The archaeal transcription termination protein NusA, a probable member of its family, poses a problem of mixed chemistry: at this site, helical leucines and an isoleucine lie among charged glutamates, arginines and lysines. The binder that must accommodate this surface is a nanobody.

Target sequence: MVRLKLDQETLGLSLLMERISGVRVKDCFRDEDVLYFVVSPGYLGKAIGKGGANIKKIQTELGKKIRIIEFRDNMIDFVKNVIYPLKVAEVVEEENIVYIKDPNKKTKSLLIGRDGKNLKLINRAVKRFFSVDDVKVI

Starting nanobody: EVQLVESGGGLVQPGGSLTLSCAASGFTFSTYYFAWYRQAPGKKRELVAFITKHGLTVYMDSVKGRFTISRDNAKNSVYLQMNSLRAEDTAVYYCAALKKVDTVYSWGQGTLVTVSS

Backbone model:
Amino acid sequence: MVRLKLDQETLGLSLLMERISGVRVKDCFRDEDVLYFVVSPGYLGKAIGKGGANIKKIQTELGKKIRIIEFRDNMIDFVKNVIYPLKVAEVVEEENIVYIKDPNKKTKSLLIGRDGKNLKLINRAVKRFFSVDDVKVI
Amino acid sequence: EVQLVESGGGLVQPGGSLTLSCAASGFTFSTYYFAWYRQAPGKKRELVAFITKHGLTVYMDSVKGRFTISRDNAKNSVYLQMNSLRAEDTAVYYCAALKKVDTVYSWGQGTLVTVSS
Repeated sequence: MVRLKLDQETLGLSLLMERISGVRVKDCFRDEDVLYFVVSPGYLGKAIGKGGANIKKIQTELGKKIRIIEFRDNMIDFVKNVIYPLKVAEVVEEENIVYIKDPNKKTKSLLIGRDGKNLKLINRAVKRFFSVDDVKVI
Repeated sequence: EVQLVESGGGLVQPGGSLTLSCAASGFTFSTYYFAWYRQAPGKKRELVAFITKHGLTVYMDSVKGRFTISRDNAKNSVYLQMNSLRAEDTAVYYCAALKKVDTVYSWGQGTLVTVSS
């Protein structure tokens, strides 16, 4: 199990992001070849940088795509930020399960992803900050 | 075959300075990221400093302002300059080479730094 190594690697990536952007990182995680950084409310623009300069520099230094997600202490708003740029009809919580609702089959397919990978990522991102049992697409 | 050999460890008084060196061979040095890690007795190995293949550096808060990581592509070497040393800096220090930013490709055997009166 490499959880210790990933924790130390994630810390290093967060420090690099902070060094380049001047923005403190709340969380960092990876899905395949994309690195995700969660930043505090109001710091998304600074983290991206003028003309995307900070994102471009980080991608050059790491050889990986990155995505920056703005944290919200309202869970529904945070879920909407995690799935951005996808727009959905409704996001609600019922009985400690978050439901992402949309009638469009293509939108639901994109939210779930091949072998459910995107839905797993959404669950992972949300569960790091909020105590919920599951995130589902319906 | 990748090889990393650390040197420069030893006994030093609090407030003192020490320079660690890491000589690398068996790979194209300029394409790798490098880091120094340390492991104190009974503790987990932890990141100290990291340098990208383009020379950008980052540091743990506990060493920021006191330690400097550097690389010399012509000498295939990585350095850690340690100033204002404290007892809590006592540890075995490891050089690490990373081909991908998220995976250590090779570790050195380590060099012991002891900070004691």

All structures and outcomes here come from computation, not measurement. Residues are numbered sequentially along each chain, without an antibody numbering scheme. Each mutant is made from, and compared with, the parent sequence, meaning the best design so far.

## Mutant 1: Y59F

Problem: Binder Tyr59, in CDR2, only grazes target Leu15. Is predicted binding better after Y59F, or not?

Solution: Not better; it is about the same, and the parent sequence stays. Phe59 grazes the same leucine, so the lost hydroxyl probably contributes little.

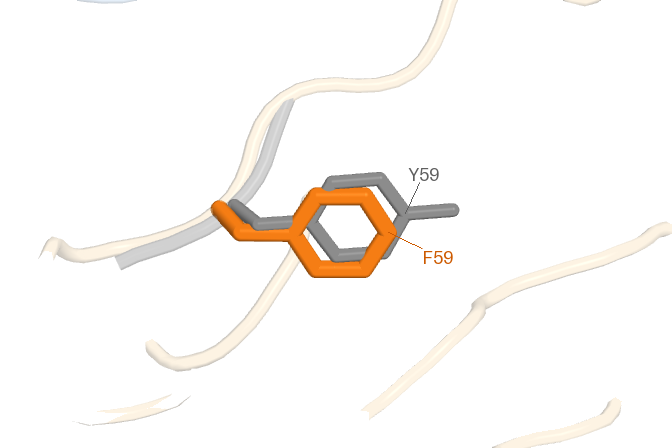
Y59F, with the old side chain gray and the new one orange; target residues, blue in close-ups, are too distant to appear here. Each close-up shows one of several predicted models, with close polar atoms joined by dashes; a bond that most other predictions lack is treated as absent in the text.

## Mutant 2: Y33H/D102G

Problem: Binder Tyr33, in CDR1, hydrogen-bonds to the backbone of target Glu61. CDR3 Asp102 forms a salt bridge with target Arg30 but lies against Glu9. Is a colleague right to expect poorer binding from Y33H/D102G?

Solution: No, predicted binding is stronger, and both mutations are kept. His33 and Gly102 make little contact, but binder Phe50 now meets target Gly12, and binder Val101 reaches target Leu16. Relieving repulsion from Glu9 may outweigh the lost salt bridge, though neither mutation is tested alone.

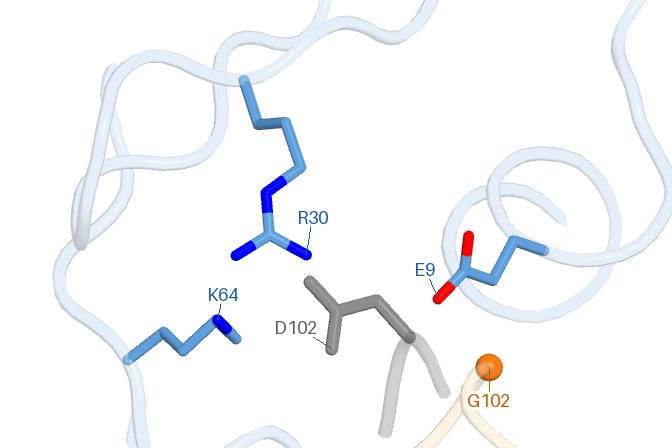
D102G with target Glu9, Arg30 and Lys64.

## Mutant 3: F50Q/L56R/V101L

Problem: In CDR2, Phe50 rests on target Gly12 and Leu16, and Leu56 on target Leu16, Arg19, Ile20 and Glu61. CDR3 Val101 touches target Leu13, Leu16 and Leu62. Determine whether predicted binding rises after F50Q/L56R/V101L.

Solution: No, it falls sharply, and the mutant is dropped. No reliable complex emerges, so its contacts are unknown. Putting polar groups against leucines, and a positive charge near target Arg19, is plausibly costly.

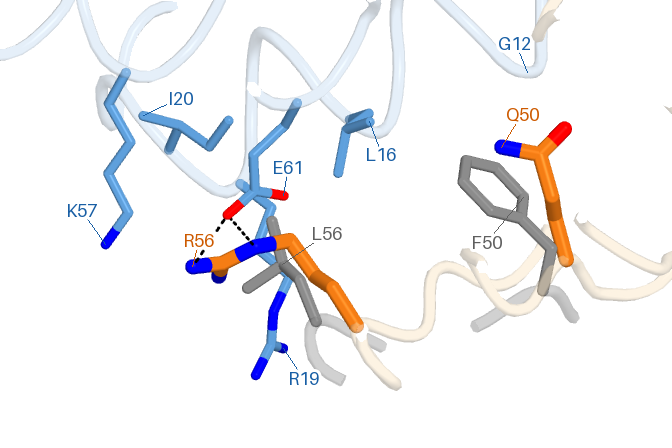
L56R and F50Q with target Gly12, Leu16, Arg19, Ile20 and Glu61.

## Mutant 4: L56D

Problem: Binder Leu56 touches both nonpolar Leu16 and Ile20 and charged Arg19 and Glu61 on the target. Verdict on L56D?

Solution: Strongly detrimental to predicted binding, so leucine stays. The binder cannot be placed with confidence. Aspartate could in principle pair with Arg19, but burying its charge against hydrocarbon, near Glu61, probably costs much more.

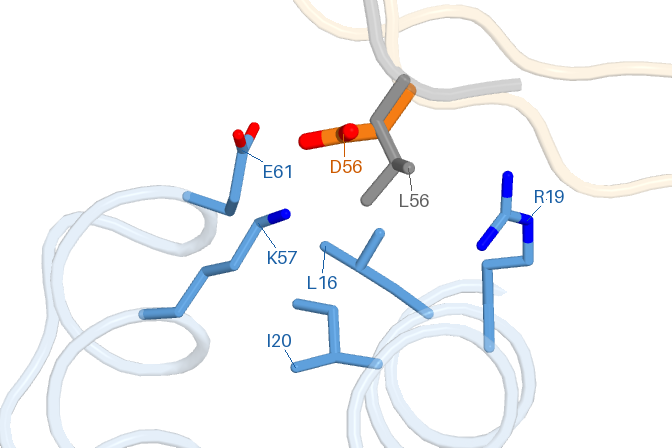
L56D, overlaid on the parent's pose, with target Leu16, Arg19, Ile20 and Glu61.

## Mutant 5: L56E/T103H

Problem: Binder Leu56 occupies that same patch, while CDR3 Thr103 hydrogen-bonds to target Glu9. Is L56E/T103H a gain or a loss for binding?

Solution: Seemingly a large loss in the prediction, and neither mutation is kept. There is no dependable pose. Glutamate probably suffers as aspartate does despite its longer reach, although His103 may contribute.

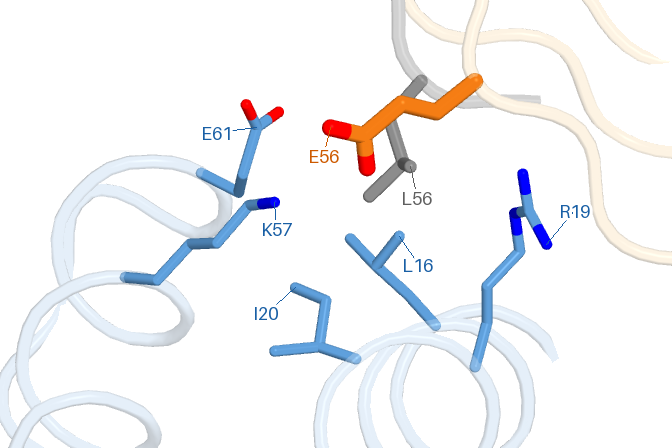
L56E with target Leu16, Arg19, Ile20 and Glu61.

## Mutant 6: F50Y/L56T

Problem: Binder Phe50 and Leu56 both lean on target Leu16, and the phenyl ring also covers target Gly12. Is F50Y/L56T bad news for predicted binding?

Solution: Yes, very bad news; the parent sequence stands. The binding arrangement becomes uncertain. Each mutation brings a hydroxyl to a largely nonpolar contact, and threonine is shorter than leucine, so either could be responsible.

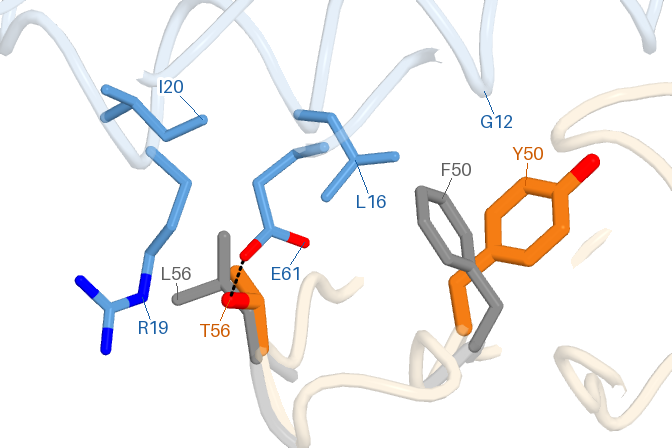
L56T and F50Y with target Gly12, Leu16, Arg19 and Ile20.

## Mutant 7: V58T/V101I

Problem: CDR2 Val58 sits against target Leu15, Leu16 and Arg19, and binder Val101 against target Leu13, Leu16 and Leu62. Is predicted binding better after V58T/V101I, or not?

Solution: It is far worse, and both mutations are discarded. No trustworthy pose shows why. Threonine may bury an unpartnered hydroxyl, or isoleucine's extra carbon may crowd the interface.

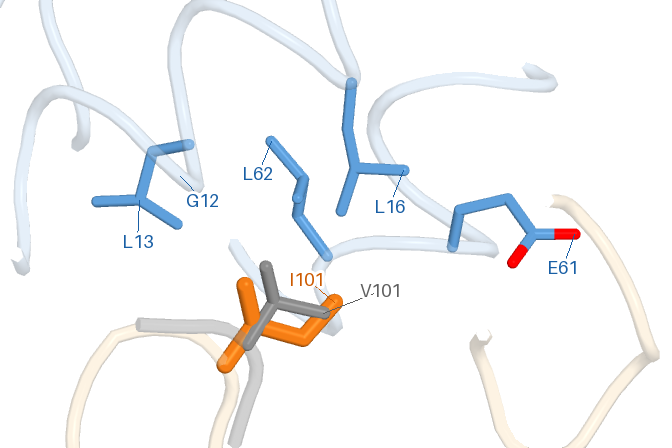
V101I with target Leu13, Leu16 and Leu62.

## Mutant 8: V101D

Problem: Binder Val101 still contacts target Leu13, Leu16 and Leu62. A colleague expects V101D to bind more poorly than the parent sequence. Is that so?

Solution: No, it is predicted to bind far more strongly and becomes the parent sequence. Asp101 leaves the leucines for target Arg30, making a salt bridge and a backbone hydrogen bond. Binder His33 and Tyr37 gain hydrogen bonds to the target backbone at Leu62 and Gln8, respectively, while binder His54 and Thr103 lose theirs to the target's glutamates. The new charge pair probably settles the binder into a better fit.

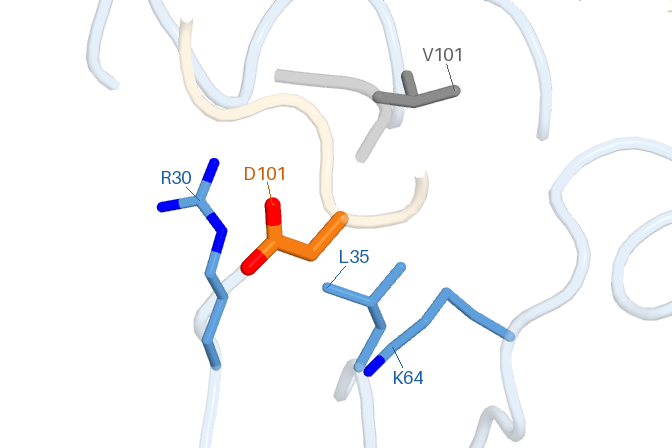
V101D, with the old binder overlaid on the new pose, beside target Arg30, Leu35 and Lys64.

## Mutant 9: H54K/G102D/T103Y

Problem: CDR2 His54 hydrogen-bonds to the backbone of target Thr60 and touches Glu61. Binder Gly102 skims target Glu9, Leu13 and Arg30, and binder Thr103 rests on that arginine. Determine whether predicted binding rises after H54K/G102D/T103Y.

Solution: No, it falls, and the parent sequence stays. Lys54 lies along target Thr60 and Glu61, Asp102 makes a backbone hydrogen bond to target Lys64, and Tyr103 bonds to the target backbone at Asp33 and Val34. However, binder Asp101 loses its hold on Arg30, which likely outweighs these additions.

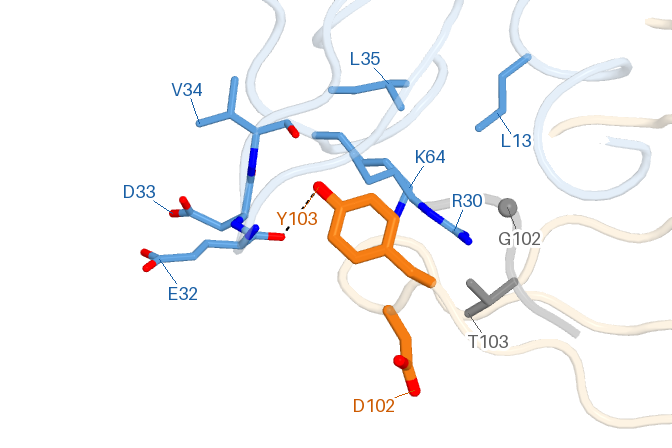
T103Y and G102D with target Arg30, Asp33, Val34 and Lys64.

## Mutant 10: H33F/F50W/V58H

Problem: Binder His33 touches target Leu62 and bonds to its backbone. Binder Phe50 covers target Gly12, and binder Val58 meets target Leu15, Leu16 and Arg19. Verdict on H33F/F50W/V58H?

Solution: Severely detrimental in the prediction, and nothing is kept. No convincing complex forms. Phenylalanine cannot supply histidine's side-chain hydrogen bond, and larger residues at 50 and 58 may crowd the target helix.

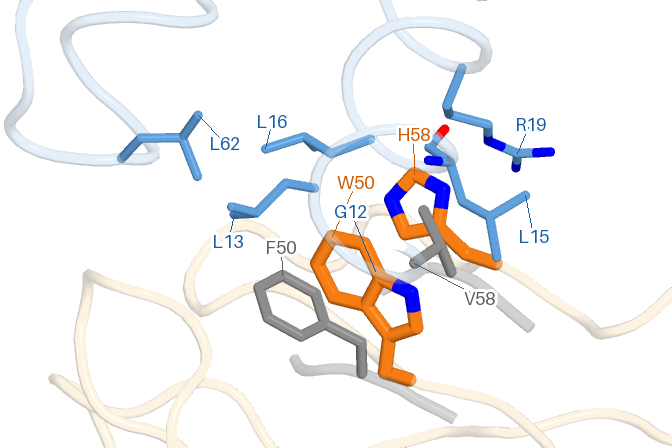
V58H and F50W with target Gly12, Leu15, Leu16 and Arg19.

## Mutant 11: T103R/V104I

Problem: In CDR3, Thr103 contacts target Arg30, and Val104 just brushes target Glu9. Would you call T103R/V104I a gain or a loss?

Solution: Seemingly a wash for predicted binding, so the parent sequence stays. Arg103 lies against Arg30 despite their like charges, and Ile104 gains closer contact and a backbone hydrogen bond with Glu9. Small gains and costs may cancel.

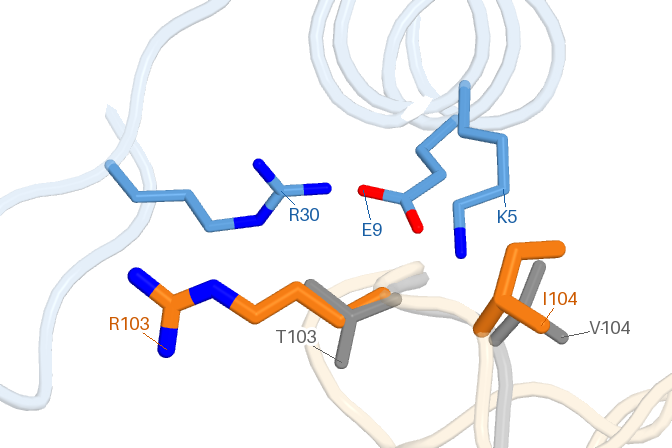
T103R and V104I with target Lys5, Glu9 and Arg30.

## Mutant 12: H54K/T57G/T103R

Problem: Binder His54 contacts target Thr60 and Glu61, CDR2 Thr57 bonds to target Arg19 through backbone and side chain, and binder Thr103 touches target Arg30. Is H54K/T57G/T103R bad news for predicted binding?

Solution: No, it is good news, and all three mutations enter the parent sequence. Lys54 lies against Thr60 and Glu61, Gly57 retains the backbone bond, and Arg103 stays beside Arg30. Lysine may complement Glu61's charge, but the contacts do not clearly explain the gain or single out one mutation.

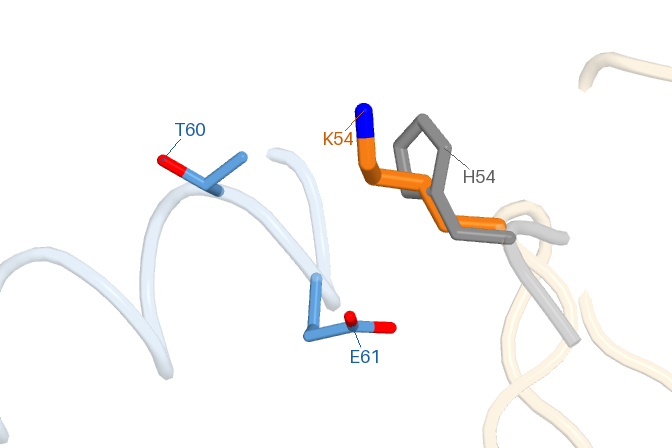
H54K with target Thr60 and Glu61.

## Mutant 13: G57W/D101Y/V104K

Problem: Binder Gly57 bonds through its backbone to target Arg19, binder Asp101 pairs with target Arg30, and binder Val104 scarcely reaches target Glu9. Is predicted binding better after G57W/D101Y/V104K, or not?

Solution: It is much worse, and the mutant is dropped. Trp57 keeps the backbone bond and leans on Arg19, Lys104 finds no stable partner, and Tyr101 turns to target Leu13 and Leu62, as valine did. Losing the salt bridge is the likeliest cause, though the other mutations may contribute.

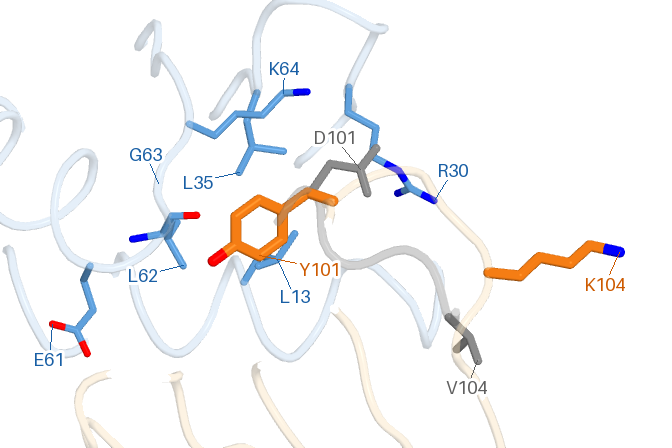
D101Y and V104K with target Leu13, Arg30 and Leu62.

## Mutant 14: F50N/V104L

Problem: Binder Phe50 now covers target Gly12 and Leu13, while binder Val104 lightly touches target Glu9. Is a colleague right to expect weaker binding from F50N/V104L?

Solution: Yes, predicted binding weakens, and the parent sequence stays. Leu104 gains a backbone hydrogen bond to Glu9, but Asn50 hardly reaches Gly12. The small amide probably cannot replace the ring's broad nonpolar contact.

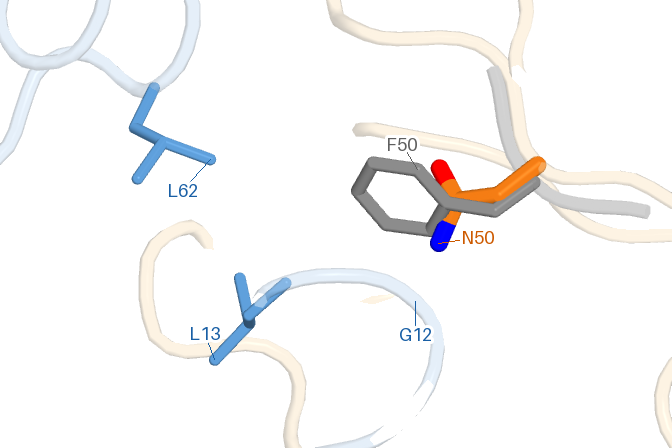
F50N with target Gly12, Leu13 and Leu62.

## Mutant 15: T52R

Problem: CDR2 Thr52 fits against target Leu16 and Glu61 and hydrogen-bonds to the glutamate. Determine whether predicted binding rises after T52R.

Solution: No, it falls steeply, so threonine stays. No credible pose remains. Although arginine's charge suits Glu61, its length probably does not fit the space beside Leu16.

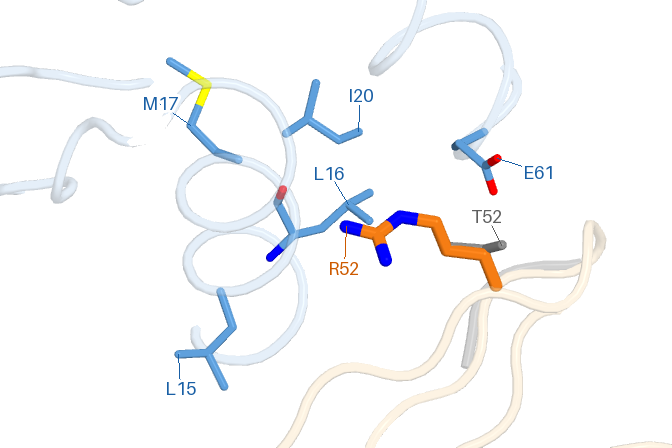
T52R, overlaid on the parent's pose, with target Leu16, Ile20 and Glu61.

## What the target wants

The best design is mutant 12, which carries Y33H/H54K/T57G/V101D/D102G/T103R relative to the start. It is predicted to bind far better than the starting nanobody, with a confidently modelled interface.

Final sequence: EVQLVESGGGLVQPGGSLTLSCAASGFTFSTYHFAWYRQAPGKKRELVAFITKKGLGVYMDSVKGRFTISRDNAKNSVYLQMNSLRAEDTAVYYCAALKKDGRVYSWGQGTLVTVSS

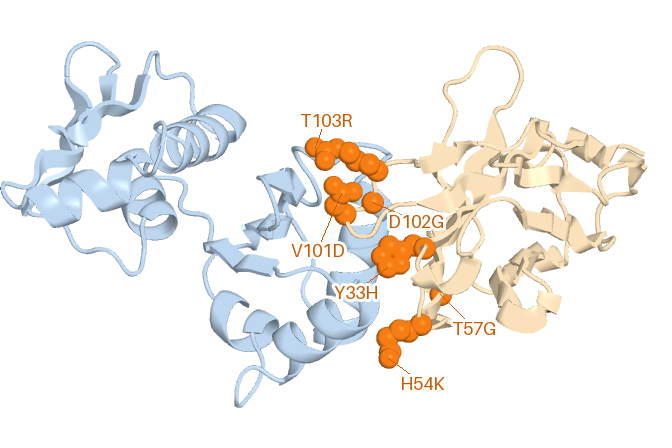
The final complex, with the target pale blue, the binder pale orange and side chains that differ from the start as orange spheres.

The predictions favor a nonpolar CDR2 face, with Phe50, Leu56 and Val58 covering the target helix from Gly12 to Ile20, and compact Thr52 bonding to target Glu61. In CDR3 they favor aspartate at 101, paired with target Arg30. Hydrogen bonds involving backbone atoms, made by binder His33, Tyr37, Leu47 and Gly57, support these contacts, while binder positions 54, 59, 103 and 104 appear more tolerant of change.

They disfavor charge at binder position 56, a long side chain like arginine at 52, and CDR3 changes that break the Arg30 salt bridge. Polar or bulkier replacements at 50 and 58 also look risky, although that evidence comes only from combined mutations.